# Minibinder against a Lewinellaceae cold-shock protein: substitution log

The target was a cold-shock protein from Lewinellaceae, possibly one domain of a longer chain. Proteins of this family are small β-barrels that typically bind nucleic acids.

Target sequence: MDSAPSFGTIVFYLPERGFGYLRLRGSREEFHFRRRNLLVATVRKGDLVRFVLRDGPQGYYADAIEPAGLA

The binder was a 94-residue minibinder that met the target with its first two helices and the loop between them.

Starting binder sequence: SVEELFEDVEELIEDMEIVIENYKQIDFETFRNFLTKAKKVAKRHKKVLKELKKKVPKYKKKYERLRKRLSELLDELEEKYKEKKEEYEEEQNQ

Backbone model:
Amino acid sequence: MDSAPSFGTIVFYLPERGFGYLRLRGSREEFHFRRRNLLVATVRKGDLVRFVLRDGPQGYYADAIEPAGLA
Amino acid sequence: SVEELFEDVEELIEDMEIVIENYKQIDFETFRNFLTKAKKVAKRHKKVLKELKKKVPKYKKKYERLRKRLSELLDELEEKYKEKKEEYEEEQNQ
Repeated sequence: MDSAPSFGTIVFYLPERGFGYLRLRGSREEFHFRRRNLLVATVRKGDLVRFVLRDGPQGYYADAIEPAGLA
Repeated sequence: SVEELFEDVEELIEDMEIVIENYKQIDFETFRNFLTKAKKVAKRHKKVLKELKKKVPKYKKKYERLRKRLSELLDELEEKYKEKKEEYEEEQNQ
């Protein structure tokens, strides 16, 4: 049951802890992610990203996070 | 499995500790969203740990320790939430 790709904006990312949140475009919904969920080395607040939602033990989270092409 | 439960609970505990440690860097809406989800998940874990204490007592002390830690962290999150809510409401009145 893979979801279609989603787009959003990084709300925060703590590189020393490998933990962050992003917000779905056009929504107030936010999802957590970890360093292992990034396809790039790091992200910063405000980055536009593409991602896939996955269901986990703490609810949905963002995976396969990568820069969105044209901002 | 009990081992998977322990991993899930420890992961939530770590996330709660991270958010508490960094709460000033997290805006109010995101903090509120985290707390809402954490309360629901933590309460579910606490219920399962309580049931396991009766059904699979082999790890009784660990169930009790994890339940206690979840409760302590929820209390700390609620304190930070009240603090952030007051700050947010003051900013909206400016």

The site posed a mixed chemical problem. Its strands displayed greasy and aromatic side chains (target Val11, Phe12, Leu14, Phe19, Tyr21), but these sat among many positive charges: target Arg17, Arg23, Arg28, Arg34, Arg36 and Lys45. One acid, target Glu30, interrupted that positive field, and a loop at target Pro57, Gln58 and Gly59 formed another edge. A binder therefore had to cover the aromatics, answer the arginines with acids, and satisfy Glu30 without burying unpaired polar groups.

Nothing here was measured in a laboratory: the structures were computed, and each effect was judged from how a structure prediction model scored the interface. Each candidate was compared with the baseline, the best design up to that point.

## 1. I18R

Binder Ile18, in helix 1, packed on target Arg17 and Phe19. The substitution put a long, positively charged side chain there.

The candidate was expected to be a far weaker binder, and the baseline was kept. The model could not place the complex with confidence, so no new contacts could be read. A likely reason is repulsion between the new arginine and target Arg17, along with the loss of a greasy surface against Phe19.

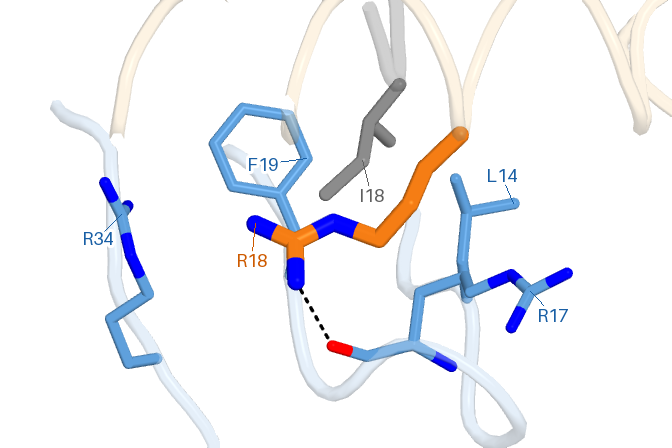
Close-up of I18R with the old side chain in gray, the new one in orange, and target Leu14, Arg17, Phe19 and Arg34 in blue. Here and below, any dashes link polar atoms that lie close in one sampled model; the text counts only contacts that most of the models share.

## 2. T30F

Binder Thr30, in helix 2, touched target Val11, Phe12, Tyr21 and Glu30, and also hydrogen-bonded to Glu30. Phenylalanine offered more aromatic surface but no hydrogen-bonding group.

This substitution was predicted to be strongly deleterious, so the baseline did not change. No trustworthy placement emerged for the new side chain. Losing the polar partner for target Glu30 probably mattered, though the bulk of the ring may have contributed.

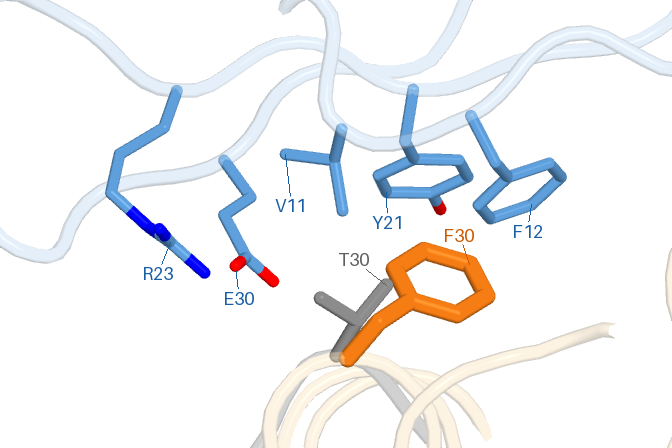
Close-up of T30F with target Val11, Phe12, Tyr21, Arg23 and Glu30.

## 3. E29K

Binder Glu29, in helix 2, formed salt bridges with target Arg23 and Arg28. Lysine reversed its charge.

The change was predicted to destabilize the complex by a large margin, and the baseline stood. The computed arrangement was too uncertain to yield contacts. Like charges facing each other, where opposite charges had been paired, are the probable cause.

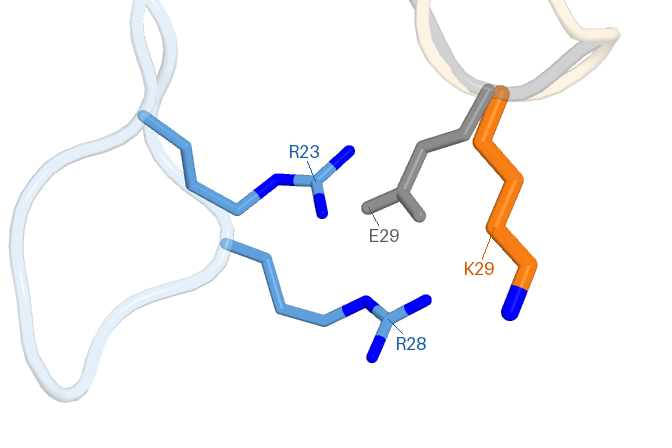
Close-up of E29K, with the variant laid onto the earlier design's pose, and target Arg23 and Arg28.

## 4. T30V

This candidate returned to binder Thr30, with its packing on target Val11, Phe12, Tyr21 and Glu30 and its hydrogen bond to Glu30. Valine is close to threonine in size but lacks the hydroxyl.

The substitution was expected to hurt badly, and the baseline remained in place. Again the model reached no dependable pose. Because valine adds no bulk, this result points more directly than T30F to the missing hydrogen bond with target Glu30.

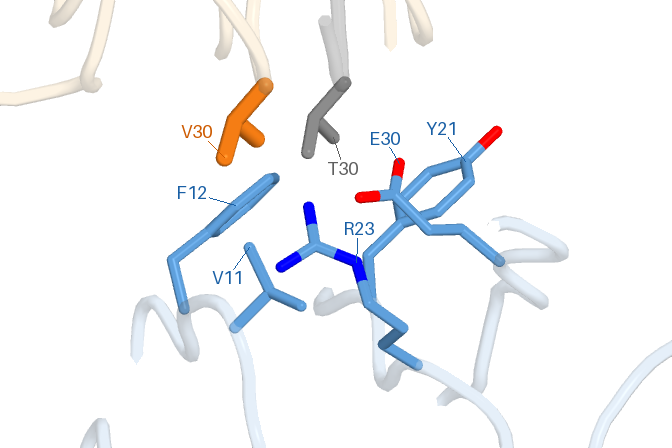
Close-up of T30V with target Val11, Phe12, Tyr21, Arg23 and Glu30.

## 5. N33M

Binder Asn33, one helical turn after Thr30 in helix 2, hydrogen-bonded to target Glu30. Methionine replaced its polar amide with a longer, greasy chain.

A much weaker binder was predicted, leaving the baseline untouched. The position of the complex was left unresolved. Methionine cannot replace the hydrogen bond to target Glu30, which may account for the drop.

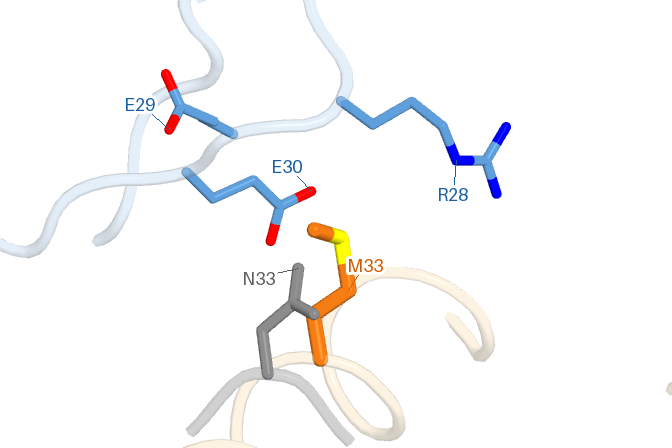
Close-up of N33M with target Arg28, Glu29 and Glu30.

## 6. Q25F

Binder Gln25, near the end of helix 1, made only marginal contact with target Leu14. Phenylalanine put a large aromatic group at this edge.

Despite the modest role of the original residue, the candidate was predicted to be strongly deleterious, and it was not carried forward. The modelled pose was not reliable, and the original contacts do not explain so large an effect.

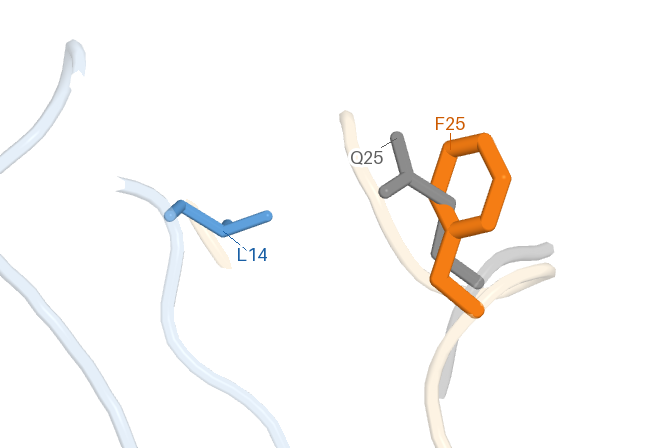
Close-up of Q25F with target Leu14.

## 7. K37Q

Binder Lys37, in helix 2, used its side chain to hydrogen-bond to the backbone of target Glu30. Glutamine kept the polarity but removed the positive charge.

The substitution was predicted to be neutral, so the baseline was retained. Gln37 hydrogen-bonded to the backbone of target Gln58 instead. One polar backbone contact had replaced another, which fits the lack of a clear change.

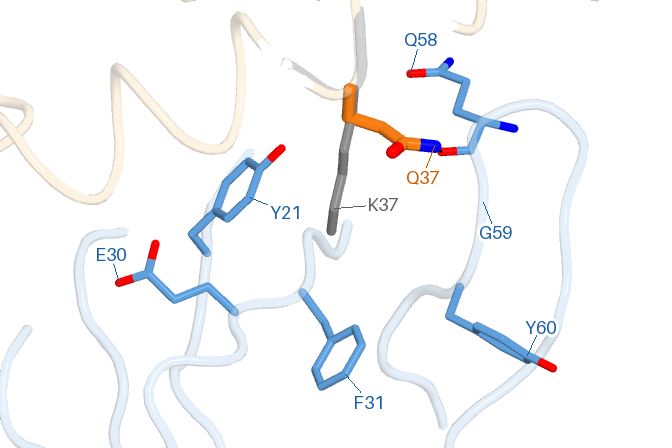
Close-up of K37Q with target Tyr21, Glu30, Phe31, Gln58, Gly59 and Tyr60.

## 8. E29Y

Binder Glu29 was still paired with target Arg23 and Arg28 in the baseline. Tyrosine removed the negative charge but brought an aromatic ring and a hydroxyl.

Little difference was expected in binding, and the baseline stayed. Tyr29 packed on target Arg28 and Glu30 and hydrogen-bonded to the backbone of Arg28. These contacts may have offset the lost salt bridges. Together with E29K, the result suggests that a neutral residue was tolerated here while a positive one was not.

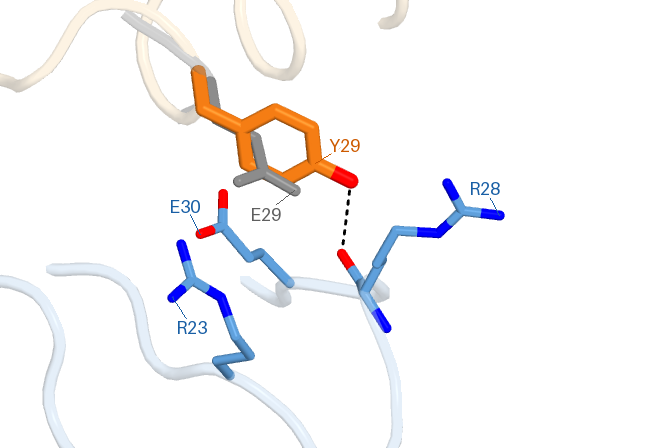
Close-up of E29Y with target Arg23, Arg28 and Glu30.

## 9. I26F

Binder Ile26, in the loop between the helices, packed on target Phe12. Phenylalanine kept the greasy character and enlarged the side chain.

The complex was predicted to be greatly destabilized, and Ile26 stayed in the baseline. No confident contacts could be assigned to Phe26. Since both residues are hydrophobic, the extra size is the likelier problem.

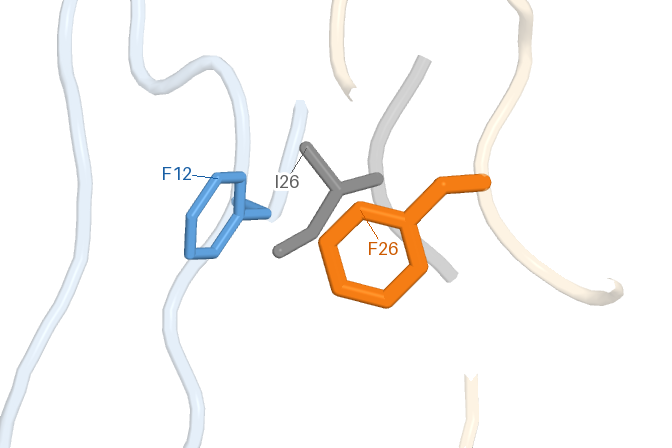
Close-up of I26F with target Phe12.

## 10. E11I

Binder Glu11, in helix 1, packed on target Arg34 and formed salt bridges with Arg34 and Arg36. Isoleucine exchanged the acid for a greasy side chain.

This candidate was expected to bind far more weakly, so the baseline carried on unchanged. The model gave no clear account of the new interface. Isoleucine cannot pair with the two arginines, and that lost charge pairing probably explains much of the result.

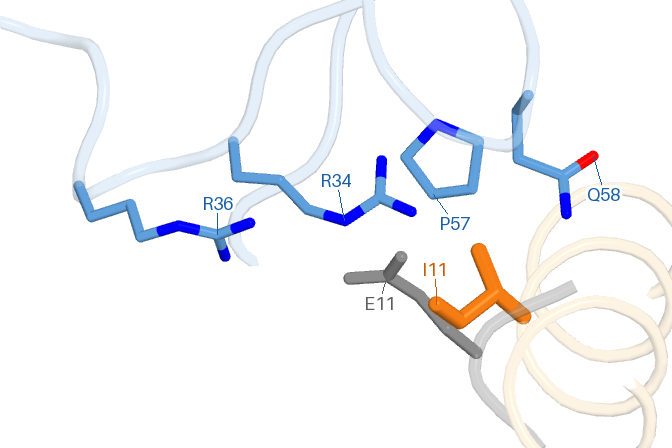
Close-up of E11I with target Arg34, Arg36, Pro57 and Gln58.

## 11. I18V

Binder Ile18 came up again, packed on target Arg17 and Phe19. Valine kept the branched, greasy shape but was one carbon shorter.

The substitution was predicted to be deleterious, though less severely than I18R, and the baseline held. Val18 still packed on target Arg17 but no longer reached Phe19. The smaller side chain plausibly left part of that aromatic surface uncovered.

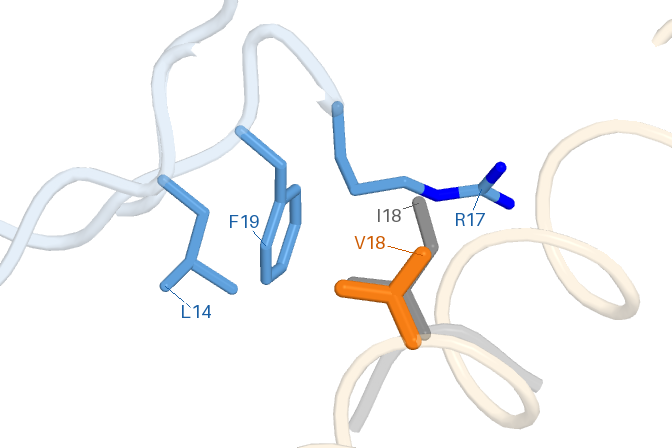
Close-up of I18V with target Leu14, Arg17 and Phe19.

## 12. D27E

Binder Asp27, in the loop, formed a salt bridge with target Arg23 while lying close to the like-charged target Glu30. Glutamate kept the charge on a longer side chain.

The candidate was predicted to be a stronger binder and became the new baseline. Glu27 formed salt bridges with both target Arg23 and Lys45, and the close approach to Glu30 was no longer seen. The longer acid probably reached a second positive partner.

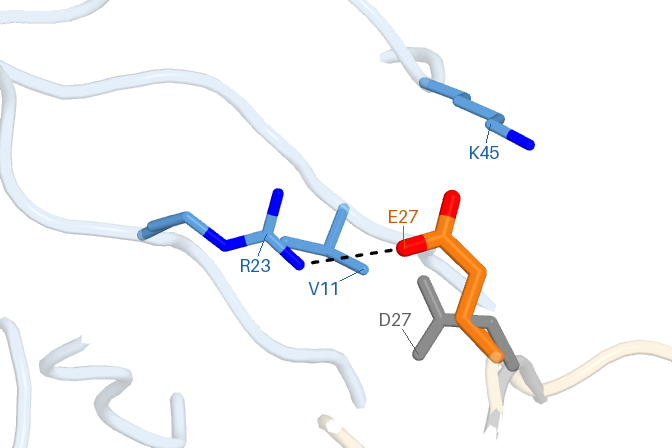
Close-up of D27E with target Val11, Arg23 and Lys45.

## 13. V41A

Binder Val41, in helix 2, packed on target Gln58. Alanine trimmed it to a single methyl group.

This change was predicted to be beneficial, and the baseline now carried both D27E and V41A. Ala41 itself had only slight contact with target Pro57 and Gln58. Nearby, the backbone of binder Asp8 and the side chain of Glu11 gained hydrogen bonds to Gln58, and Lys37 regained one to the backbone of Glu30. Asp15 lost its hydrogen bond to Gln58, and Glu27 its salt bridge with Arg23. The smaller side chain may have let the helices settle closer to the loop.

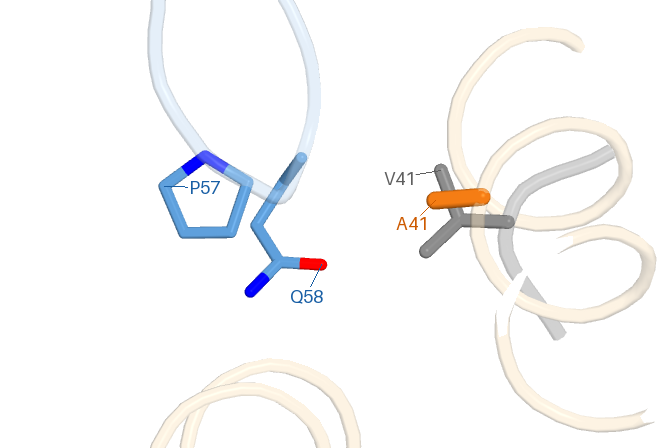
Close-up of V41A with target Pro57 and Gln58.

## 14. D15N

Binder Asp15, in helix 1, packed on target Phe19 and formed a salt bridge with Arg34. Asparagine kept nearly the same size but carried no charge.

A far weaker binder was predicted, and Asp15 was retained. Asn15 still packed on target Phe19 and hydrogen-bonded to Arg34 and Gln58. Binder Glu14 gained a salt bridge with Arg34, but Glu11 lost its packing there and its hydrogen bond to Gln58, and Asp8 lost its backbone hydrogen bond to Gln58. The loss of negative charge at target Arg34 is the likeliest reason, since the new hydrogen bonds did not compensate.

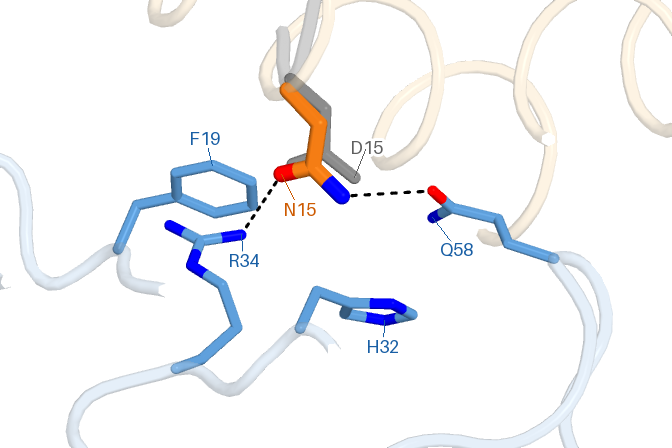
Close-up of D15N with target Phe19, His32, Arg34 and Gln58.

## 15. N33R

Binder Asn33 again started from its hydrogen bond to target Glu30. Arginine offered a positive charge to that acid, on a much longer side chain.

The substitution was expected to hurt severely, and the baseline was unaffected. No firm pose was found. An attractive charge for Glu30 was evidently not enough in the model; the size of arginine may have been a problem, as it may also have been for methionine.

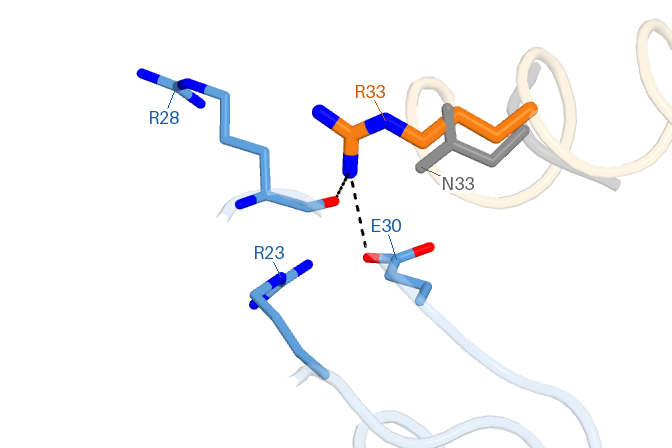
Close-up of N33R with target Arg23, Arg28 and Glu30.

## 16. F34H

Binder Phe34, in helix 2, packed on target Phe19 and Tyr21 in the current baseline. Histidine kept an aromatic ring but made it smaller and polar.

The model favored this candidate, predicting a more stable complex, and F34H joined the baseline. His34 packed on target Tyr21 and also hydrogen-bonded to it, while contact with Phe19 was lost. Binder Lys37 switched from the backbone of Glu30 to target His32 and the backbone of Tyr60. An aromatic ring that could also hydrogen-bond probably suited Tyr21 better.

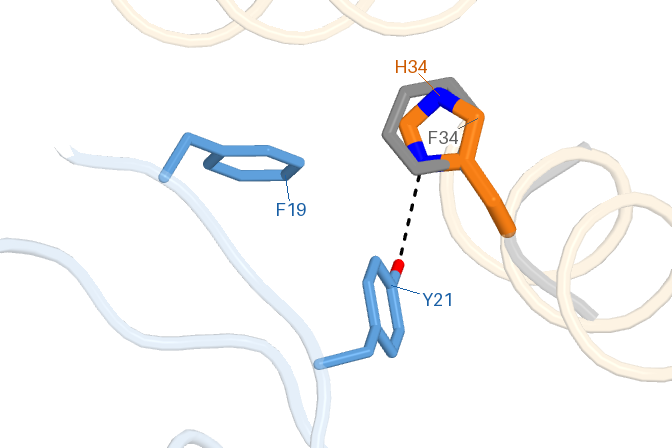
Close-up of F34H with target Phe19 and Tyr21.

## 17. L12V

Binder Leu12, in helix 1, packed on target Gln58. Valine was shorter but equally greasy.

The candidate was predicted to be a weaker binder, and Leu12 was kept. Val12 touched both target Pro57 and Gln58, and Glu11 gained packing on Pro57. However, the backbone of Asp8 and the side chain of His45 lost their hydrogen bonds to Gln58. Those losses, rather than the direct contacts of residue 12, offer the more plausible explanation.

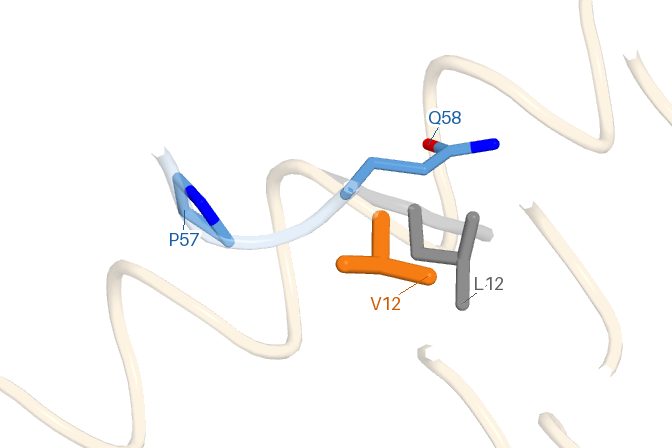
Close-up of L12V with target Pro57 and Gln58.

## 18. I18L

Binder Ile18 still packed on target Arg17 and Phe19. Leucine has the same number of carbons, branched at a different point.

This substitution was predicted to destabilize the complex strongly, and the baseline was not replaced. Leu18 kept both target contacts, so these do not explain the result. Elsewhere, His34 lost its packing on target Tyr21, and Lys37 gave up its bonds to His32 and the Tyr60 backbone for one to the Glu30 backbone. The site may be sensitive to side-chain shape, but that remains tentative.

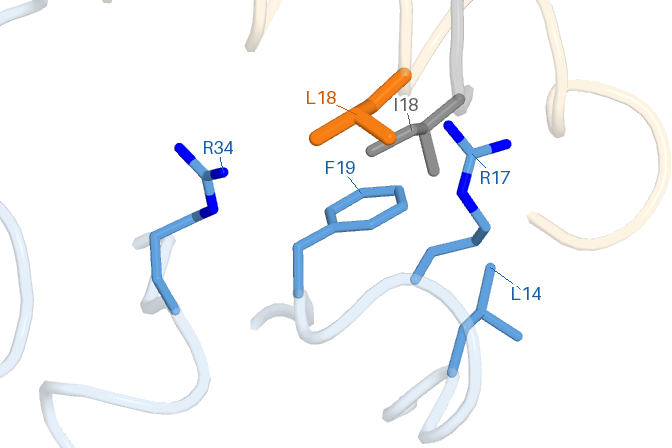
Close-up of I18L with target Leu14, Arg17, Phe19 and Arg34.

## Final design

The best design carried D27E + V41A + F34H. It was predicted to be a far stronger binder than the starting design, with a confidently modelled interface. In the final model, binder Glu27 bridged target Arg23 and Lys45 again.

Final binder sequence: SVEELFEDVEELIEDMEIVIENYKQIEFETFRNHLTKAKKAAKRHKKVLKELKKKVPKYKKKYERLRKRLSELLDELEEKYKEKKEEYEEEQNQ

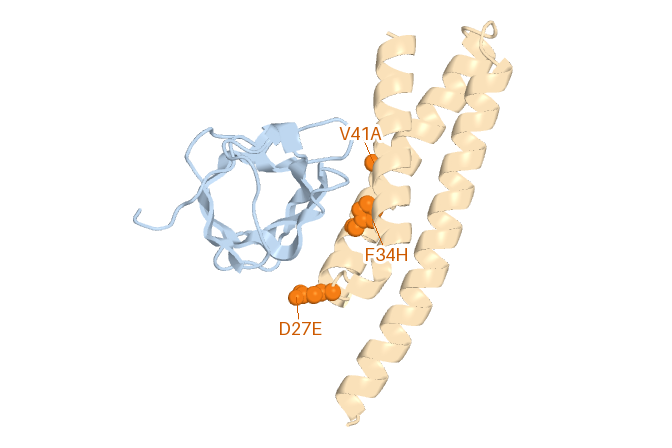
The whole final complex, with the target in pale blue, the binder in pale orange, and the side chains that differ from the start as orange spheres.

## What this target wants from a binder

The predictions favor acids opposite the target's arginines. Binder Glu11 and Asp15 served Arg34, and Glu11 also served Arg36; removing the charge at either position was strongly unfavorable. At position 27, the longer glutamate was preferred to aspartate. Position 29 was more forgiving: tyrosine was about as good as glutamate, but lysine was much worse.

Among the greasy contacts, the predictions favor isoleucine at binder position 18, against target Arg17 and Phe19. Arginine, valine and leucine all did worse there, although the contacts leave leucine's failure unexplained. Isoleucine was also preferred to phenylalanine at position 26, against target Phe12, and leucine to valine at position 12, near Gln58.

Target Glu30 favored small polar partners: threonine at position 30 and asparagine at position 33. Greasy replacements were poor at both, and a long positive one also failed at position 33. Facing target Tyr21, histidine was preferred to phenylalanine at position 34. At position 41, by the Pro57–Gln58 loop, small alanine was preferred to valine, while position 37 accepted either lysine or glutamine.

The main things to avoid, on these predictions, are positive charge facing the arginines, loss of the acids that pair with them, and greasy side chains in place of the polar partners of Glu30. Extra bulk also looks risky, even at a lightly touching position such as 25. Binder Asp8, Val19, Glu21, Asn22 and Arg44 also made contacts in the final model, but no substitutions tested them, so their importance remains open.